The starting design was a 65-residue minibinder of three helices, set against the transcription elongation factor NusA from the TACK group of archaea. The structures and outcomes reported here are a model's predictions, plausible but untested by experiment.

Target sequence: MKLPICLADAKIGILCPRCEARLERGEITSVDVDVSFILAKAAKDIPLLDDLTLVRAREIEGDLVLILGSGDARKLLSDPTALRKLKEYLHNDRLWITEEGDDRRFIEYLLHPLHVLTLNTVWLPDGSKTTRVLVAGRPGRGSGVDLERAKRIIKAIRGLDLEIRFERVQAKKRAFP

Starting design: SRELQDLMERMFEELKAEGAPDYMRELRKLIEELARATGASEAERREMEREFQAFKQRKREELAQ

The two are predicted to dock like this:
Amino acid sequence: MKLPICLADAKIGILCPRCEARLERGEITSVDVDVSFILAKAAKDIPLLDDLTLVRAREIEGDLVLILGSGDARKLLSDPTALRKLKEYLHNDRLWITEEGDDRRFIEYLLHPLHVLTLNTVWLPDGSKTTRVLVAGRPGRGSGVDLERAKRIIKAIRGLDLEIRFERVQAKKRAFP
Amino acid sequence: SRELQDLMERMFEELKAEGAPDYMRELRKLIEELARATGASEAERREMEREFQAFKQRKREELAQ
Repeated sequence: MKLPICLADAKIGILCPRCEARLERGEITSVDVDVSFILAKAAKDIPLLDDLTLVRAREIEGDLVLILGSGDARKLLSDPTALRKLKEYLHNDRLWITEEGDDRRFIEYLLHPLHVLTLNTVWLPDGSKTTRVLVAGRPGRGSGVDLERAKRIIKAIRGLDLEIRFERVQAKKRAFP
Repeated sequence: SRELQDLMERMFEELKAEGAPDYMRELRKLIEELARATGASEAERREMEREFQAFKQRKREELAQ
């Protein structure tokens, strides 16, 4: 596995002077360190973790976001057993998985299992922008994705104001009298 | 002092048993609380910091083996 700290430090559970200095300078955060220590311990039980790169970890209002290396989000998201065990090791059920890359890739994995159809930047007359995301299917409880939390995460990490729309509107069941 | 080193050893083992993600960060917090609770002087606080750094380096060397 690759981590934002030295792998040796993560396995030992104590930072070397170099990683301590990076933490003091703000190049890495305590969240990066904590998650790195946990991943190194968890890899003994979750072998998939050895194949992943952790670029960064962020905590936003109780949501823990793992930003993985390009190509790694799919590996973890396609393994529900690994995800469940990882949440146990992290002591946090509000775990979000995404990866480095452009805004579309970041948003697509963050919203998993929702399927993103389109992502468009809309520039407003006042010079601000909105990112319009079209999601397949209908609004419903089946996905389990908290869209308001996802919007906060994306605003905090990418600086984007999201507008999420569904491809289909749920048809209302009406019996005409 | 040996007394402080023994205390840090016991606290480190307790933090491991509790499953803290970063034992040294939590240990440092506990030592800072101890200094505050006992009204430690500036000289005493500097000595406690030196002892903490020595303990940290020793544990890192032990665990790297």

The binder met two patches. At one, its loop residues Pro21 and Asp22 lay against a target helix carrying Asp34, Phe37 and Ile38, while its Arg25 formed a salt bridge with Asp34. At the other, the binder's Met24, Lys56, Arg60 and Leu63 gathered around the target's Ile12 and Ile14, with Lys56 and Arg60 also pairing with the target's Glu20 and Asp9, respectively.

The first step, Pro21Ile, was strongly favored by the calculation and became the running best. Both proline and isoleucine rested against the target's Asp34 and Ile38, so no new partner explained the gain. Isoleucine may have fitted the surface better, or removing the proline ring may have let the binder's loop relax.

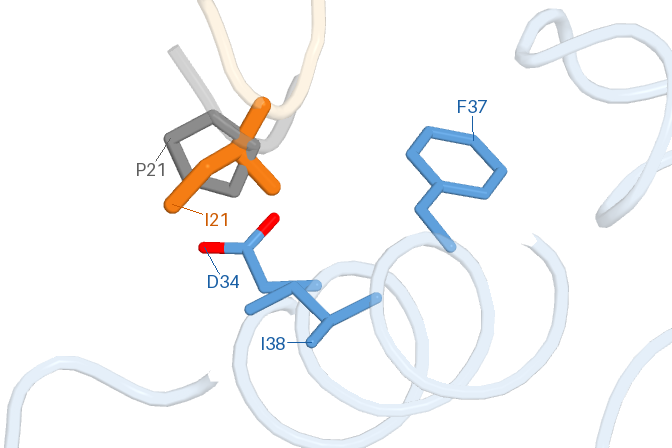
Pro21Ile beside the target's Asp34, Phe37 and Ile38, with the old side chain in gray, the new one in orange and target residues in blue. Dashes in these pictures mark polar contacts in a single prediction; the discussion ignores those that don't recur across predictions.

The second step combined Asp22Glu, Met24Leu, Gln57Glu and Arg60Asn, and predicted binding was greatly reduced. The model could no longer place the binder reliably. Arg60, in the third helix, had the most to lose: its salt bridge to the target's Asp9, a hydrogen bond to the backbone of Ile14, and packing against Ile12, Ile14 and Cys16. Short, neutral asparagine was unlikely to replace all that, though any of the edits could have contributed.

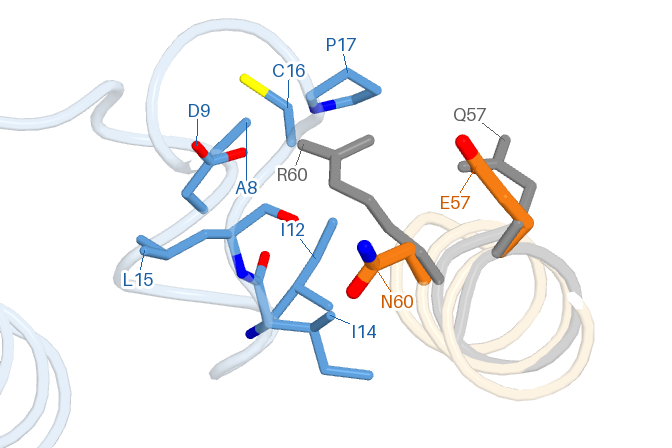
Arg60Asn and Gln57Glu, laid onto the earlier design's pose, near the target's Asp9, Ile12 and Ile14 to Pro17.

With Gln53Arg, predicted binding was essentially unchanged, and the edit was not kept. Neither side chain at this third-helix position held a lasting contact with the target.

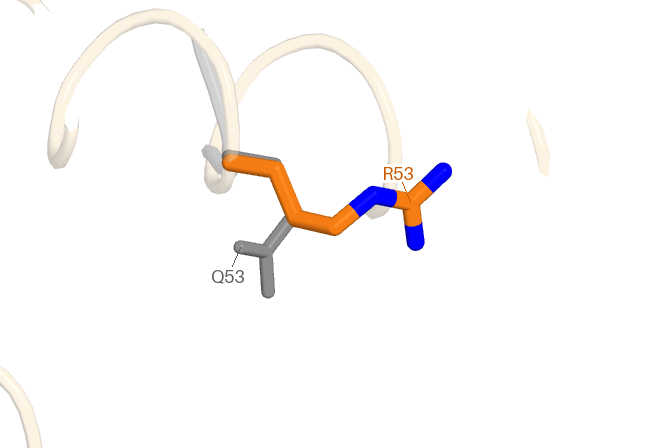
Gln53Arg, with no target residue close enough to be drawn.

Phe12Leu, Arg28Val, Lys59Glu and Arg60Gln together gave a design expected to be a much weaker binder, with no dependable placement. The binder's Phe12 had made no regular contact, while Arg28 and Lys59 had only grazed the target's Glu20 and Ile14, respectively. Suspicion therefore fell again on losing Arg60, since glutamine has no charge to offer the target's Asp9, but that edit was not isolated.

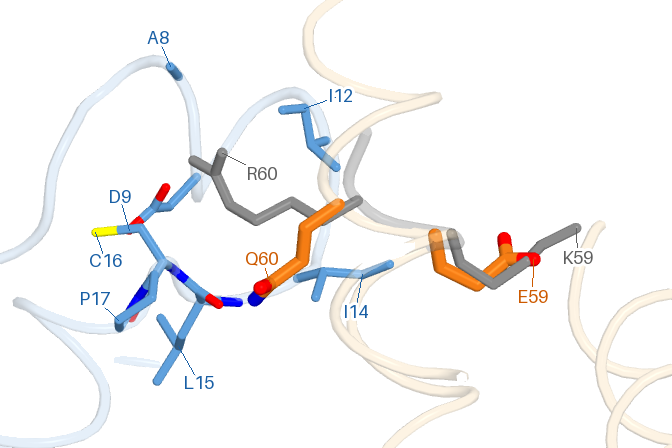
Arg60Gln and Lys59Glu, laid onto the earlier design's pose, near the target's Asp9, Ile12 and Ile14 to Pro17.

The next step paired Met24Phe with Arg28Lys in the second helix and was computed to be highly unfavorable. The binding arrangement again became uncertain. The binder's Met24 had lain against the target's Ile14, where a rigid ring may fit less easily than a flexible chain. Arg28Lys kept the charge at a marginal contact and seemed the less likely cause.

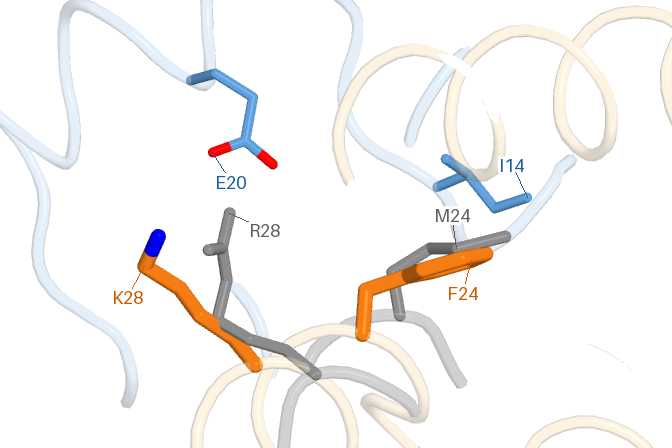
Met24Phe and Arg28Lys with the target's Ile14 and Glu20.

Asp22Asn with Glu49Lys was favored by the calculation, and both edits entered the running best. The binder's Asp22 had held a negative charge close to the target's Asp34. Asparagine, similar in shape but neutral, hydrogen-bonded to Asp34 and kept the packing against Phe37. Turning repulsion into a hydrogen bond was the likeliest explanation. Position 49 stayed clear of the target, although its charge reversal could have helped from a distance.

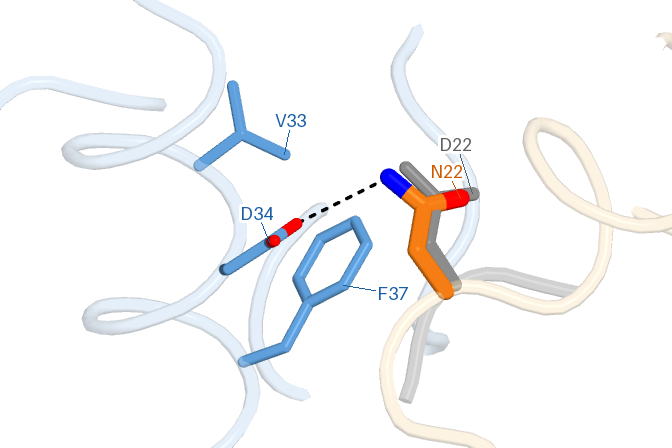
Asp22Asn beside the target's Val33, Asp34 and Phe37.

Met11Lys, Arg28Lys, Gln53Arg and Lys56Ser came next; predicted binding was improved, and all four were carried forward. Binder positions 11 and 28 had no settled contact before or after. Ser56 gave up the lysine's salt bridge to the target's Glu20 and most of its contact with Ile14, while Arg53 now paired with the target's Glu24. The binder's Gln57 gained a hydrogen bond to the backbone of the target's Leu15 and leaned on Pro17, and its Ala64 met the target's Ile12. Shortening residue 56 may have let the third helix settle differently, which would explain why Arg53 found a partner it had lacked when tried alone. No single edit could be credited.

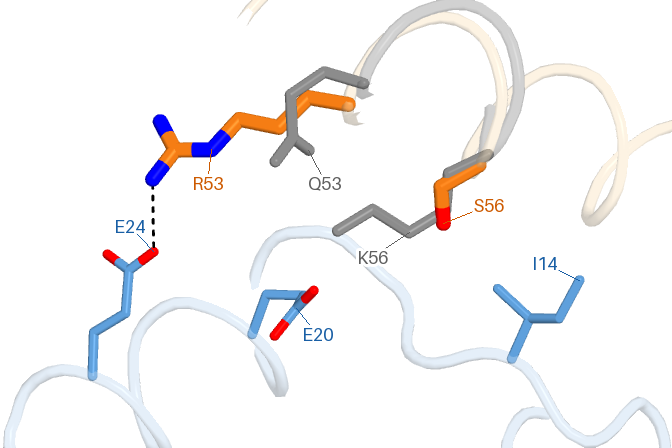
Lys56Ser and Gln53Arg with the target's Ile14, Glu20 and Glu24.

Arg25Ile was strongly disfavored by the calculation. It removed the second helix's salt bridge to the target's Asp34, and the model found no convincing position for the binder. As a lone edit, it tied the loss to Arg25, whose reach and positive charge probably anchored this patch.

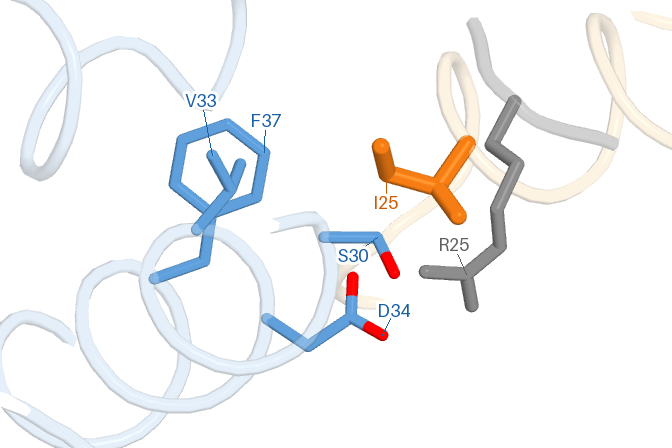
Arg25Ile near the target's Ser30, Val33, Asp34 and Phe37.

Arg25Tyr with Ala64Tyr was expected to make a far weaker binder, and it too had no reliable placement. Tyrosine can donate a hydrogen bond but cannot supply the charge that had paired with the target's Asp34. A large ring at binder position 64 might also have crowded the target's Ile12.

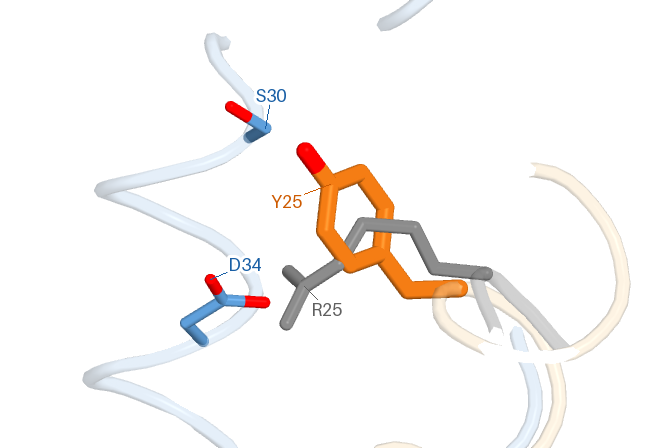
Arg25Tyr near the target's Ser30 and Asp34.

The following step made Phe12Ile, Arg25Met, Gln57Glu and Leu63Arg, and predicted binding was sharply reduced. The binder's Met25 lay against the target's Leu23 in place of the bridge to Asp34. Glu57 lost the hydrogen bond to the target's Leu15 and only brushed Pro17. The binder also lost a faint contact at position 12 and the packing of Ala64. There were gains: Arg63 bonded to the backbone of the target's Ile12 and packed against Ile12 and Ile14, and the binder's Lys28 paired with the target's Glu20 and Glu24. These apparently did not make up for the losses, among which Arg25 was the leading suspect.

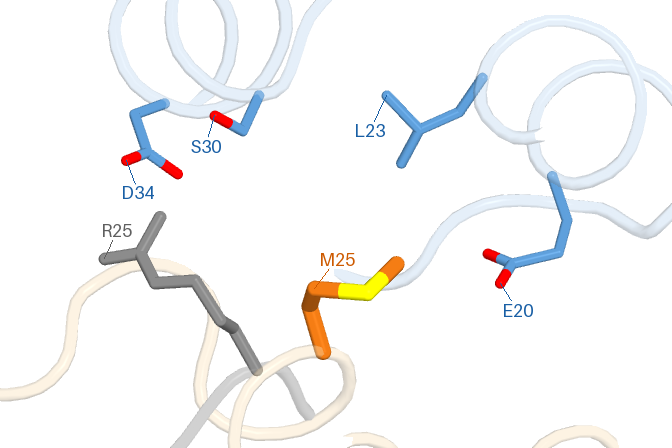
Arg25Met with the target's Glu20, Leu23, Ser30 and Asp34.

Asn22Phe with Ala64Gly was computed to be unfavorable, and the running best stood. The ring spread over the target's Asp34, Phe37 and Ile38 but could not hydrogen-bond to Asp34, while Gly64 scarcely reached the target's Ile12. The binder's Ile21 moved from Asp34 toward the target's Phe37 and Lys41, and its Tyr23 bonded to the backbone of the target's Ile12. Extra packing seemed a poor trade for the bond to Asp34, though glycine may also have loosened the helix end.

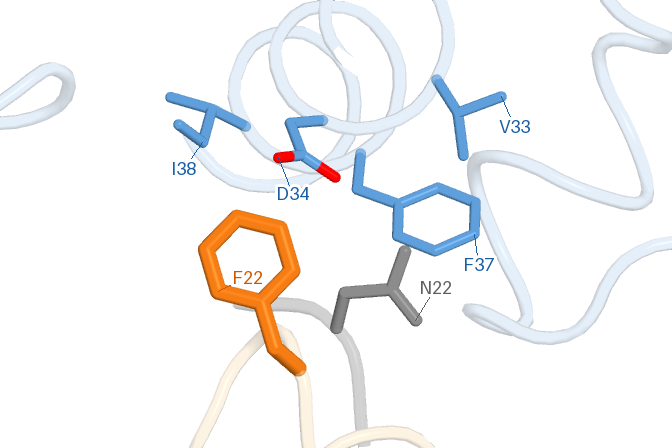
Asn22Phe against the target's Val33, Asp34, Phe37 and Ile38.

With Asn22Gly alone, predicted binding was greatly reduced. Glycine lost the hydrogen bond to the target's Asp34 and nearly all the packing against Phe37. Nearby, the binder's Ile21 traded Asp34 for Phe37, its Tyr23 met the target's Ile14, and its Arg25 met Ser30. Asparagine had probably helped hold the loop in register as well as making contacts of its own.

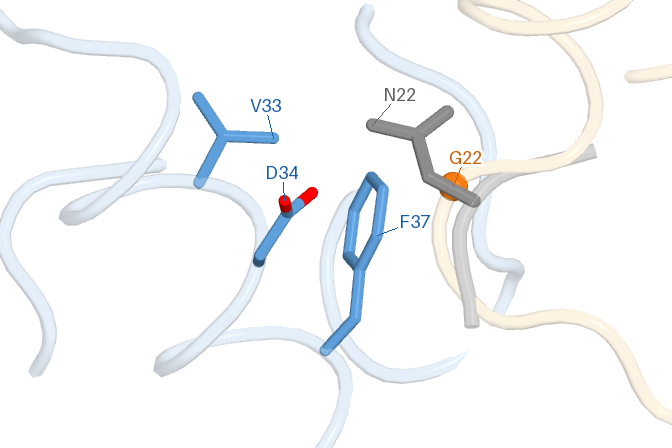
Asn22Gly beside the target's Val33, Asp34 and Phe37.

Ile21Leu with Asn22Asp was heavily disfavored by the calculation. Leu21 kept the isoleucine's partners and added the target's Phe37, and the binder's Leu63 picked up the target's Ile14. Asp22, however, put a negative charge back beside the target's Asp34. That repulsion was the more evident cost, although the leucine's effect was not tested separately.

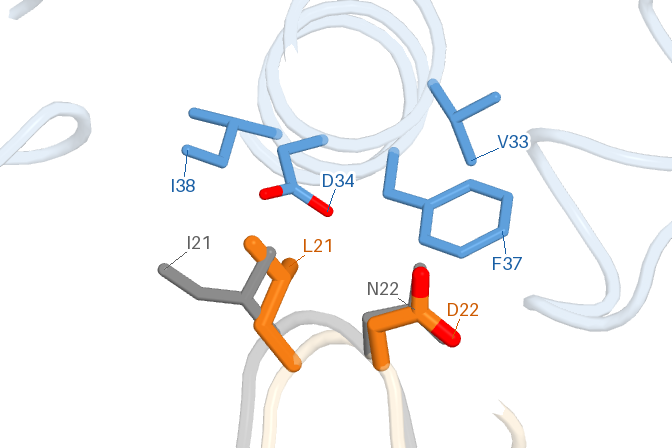
Ile21Leu and Asn22Asp with the target's Val33, Asp34, Phe37 and Ile38.

Met24Ala was computed to be very unfavorable. Where methionine had packed against the target's Ile14, alanine only skimmed Gly13 and Ile14. The binder's Ile21 slid from the target's Asp34 toward Phe37 and Lys41, and its Tyr23 settled on Gly13. Together with the earlier phenylalanine variant, this suggested a site needing both length and flexibility.

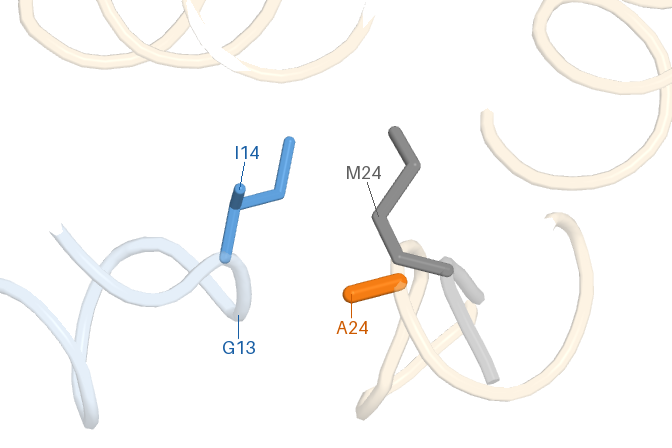
Met24Ala beside the target's Gly13 and Ile14.

Ile21Thr left predicted binding about level and was not adopted. Threonine kept the contacts with the target's Asp34 and Ile38. Like isoleucine, it branches next to the backbone, so that shape, or simply the absence of proline, may have mattered more than hydrophobicity.

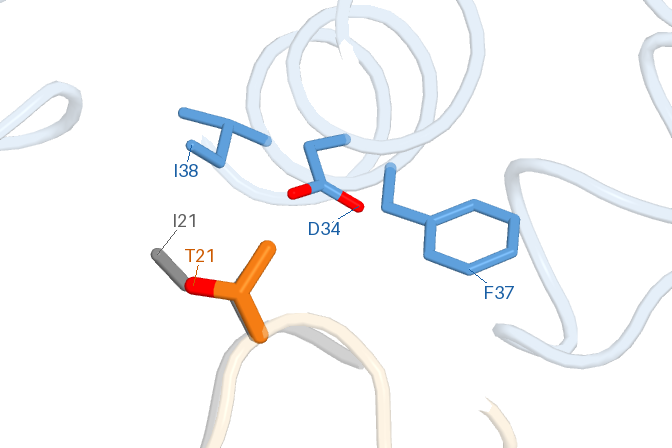
Ile21Thr beside the target's Asp34, Phe37 and Ile38.

Gln57Met with Ala64Ser was neither favored nor disfavored by the calculation, so the running best stayed. Met57 lost the hydrogen bond to the target's Leu15 but still lay against Pro17, and Ser64 kept the contact with the target's Ile12. The hydrogen bond thus appeared dispensable in this pairing.

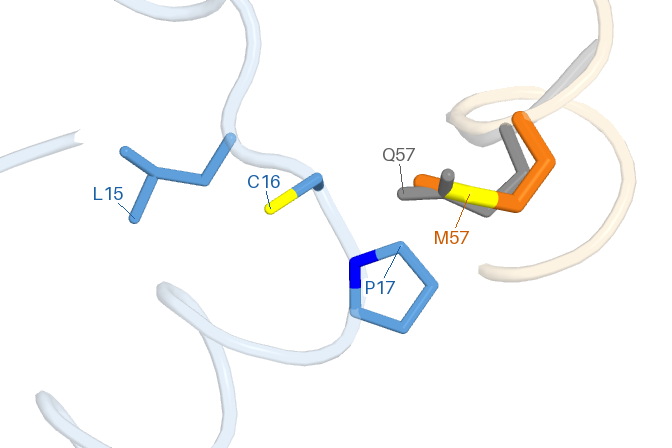
Gln57Met with the target's Leu15, Cys16 and Pro17.

The best design overall came from the seventh step and carried Met11Lys, Pro21Ile, Asp22Asn, Arg28Lys, Glu49Lys, Gln53Arg and Lys56Ser. It was expected to be a much stronger binder than the starting design, and its interface was modelled with confidence.

Final design: SRELQDLMERKFEELKAEGAINYMRELKKLIEELARATGASEAERREMKREFRAFSQRKREELAQ

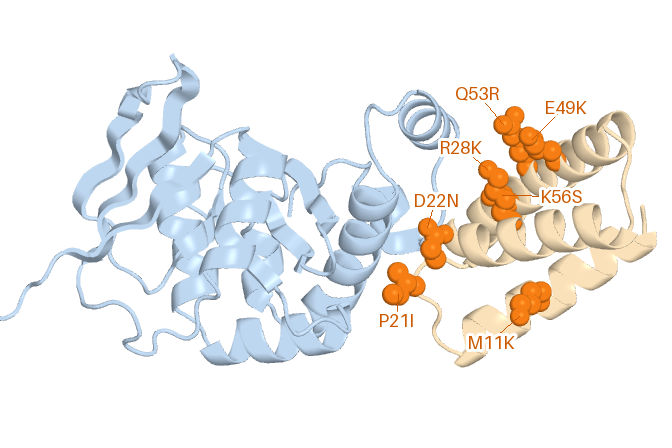
The final complex, with the target in pale blue, the binder in pale orange and side chains that differ from the start as orange spheres.

Against this target, the predictions favored meeting Asp34 with two binder side chains: arginine at 25 for a salt bridge, and asparagine at 22 for a hydrogen bond and packing against Phe37. Binder position 21 accepted isoleucine or threonine against the target's Ile38. Around the target's Ile12 and Ile14, they favored methionine at 24 and arginine at 60, which also paired with Asp9, though Arg60 was only ever replaced alongside other edits. The binder's Leu63 and a small residue at 64 covered Ile12, glutamine or methionine at 57 lay against the target's Pro17, and Arg53 reached the target's Glu24 in the combination that included Ser56.

The predictions argued against proline at binder position 21, an acid or glycine at 22, alanine and probably a rigid ring at 24, and uncharged replacements for Arg25 or Arg60. Contacts gained elsewhere did not rescue any variant that gave up a polar link to the target's Asp34.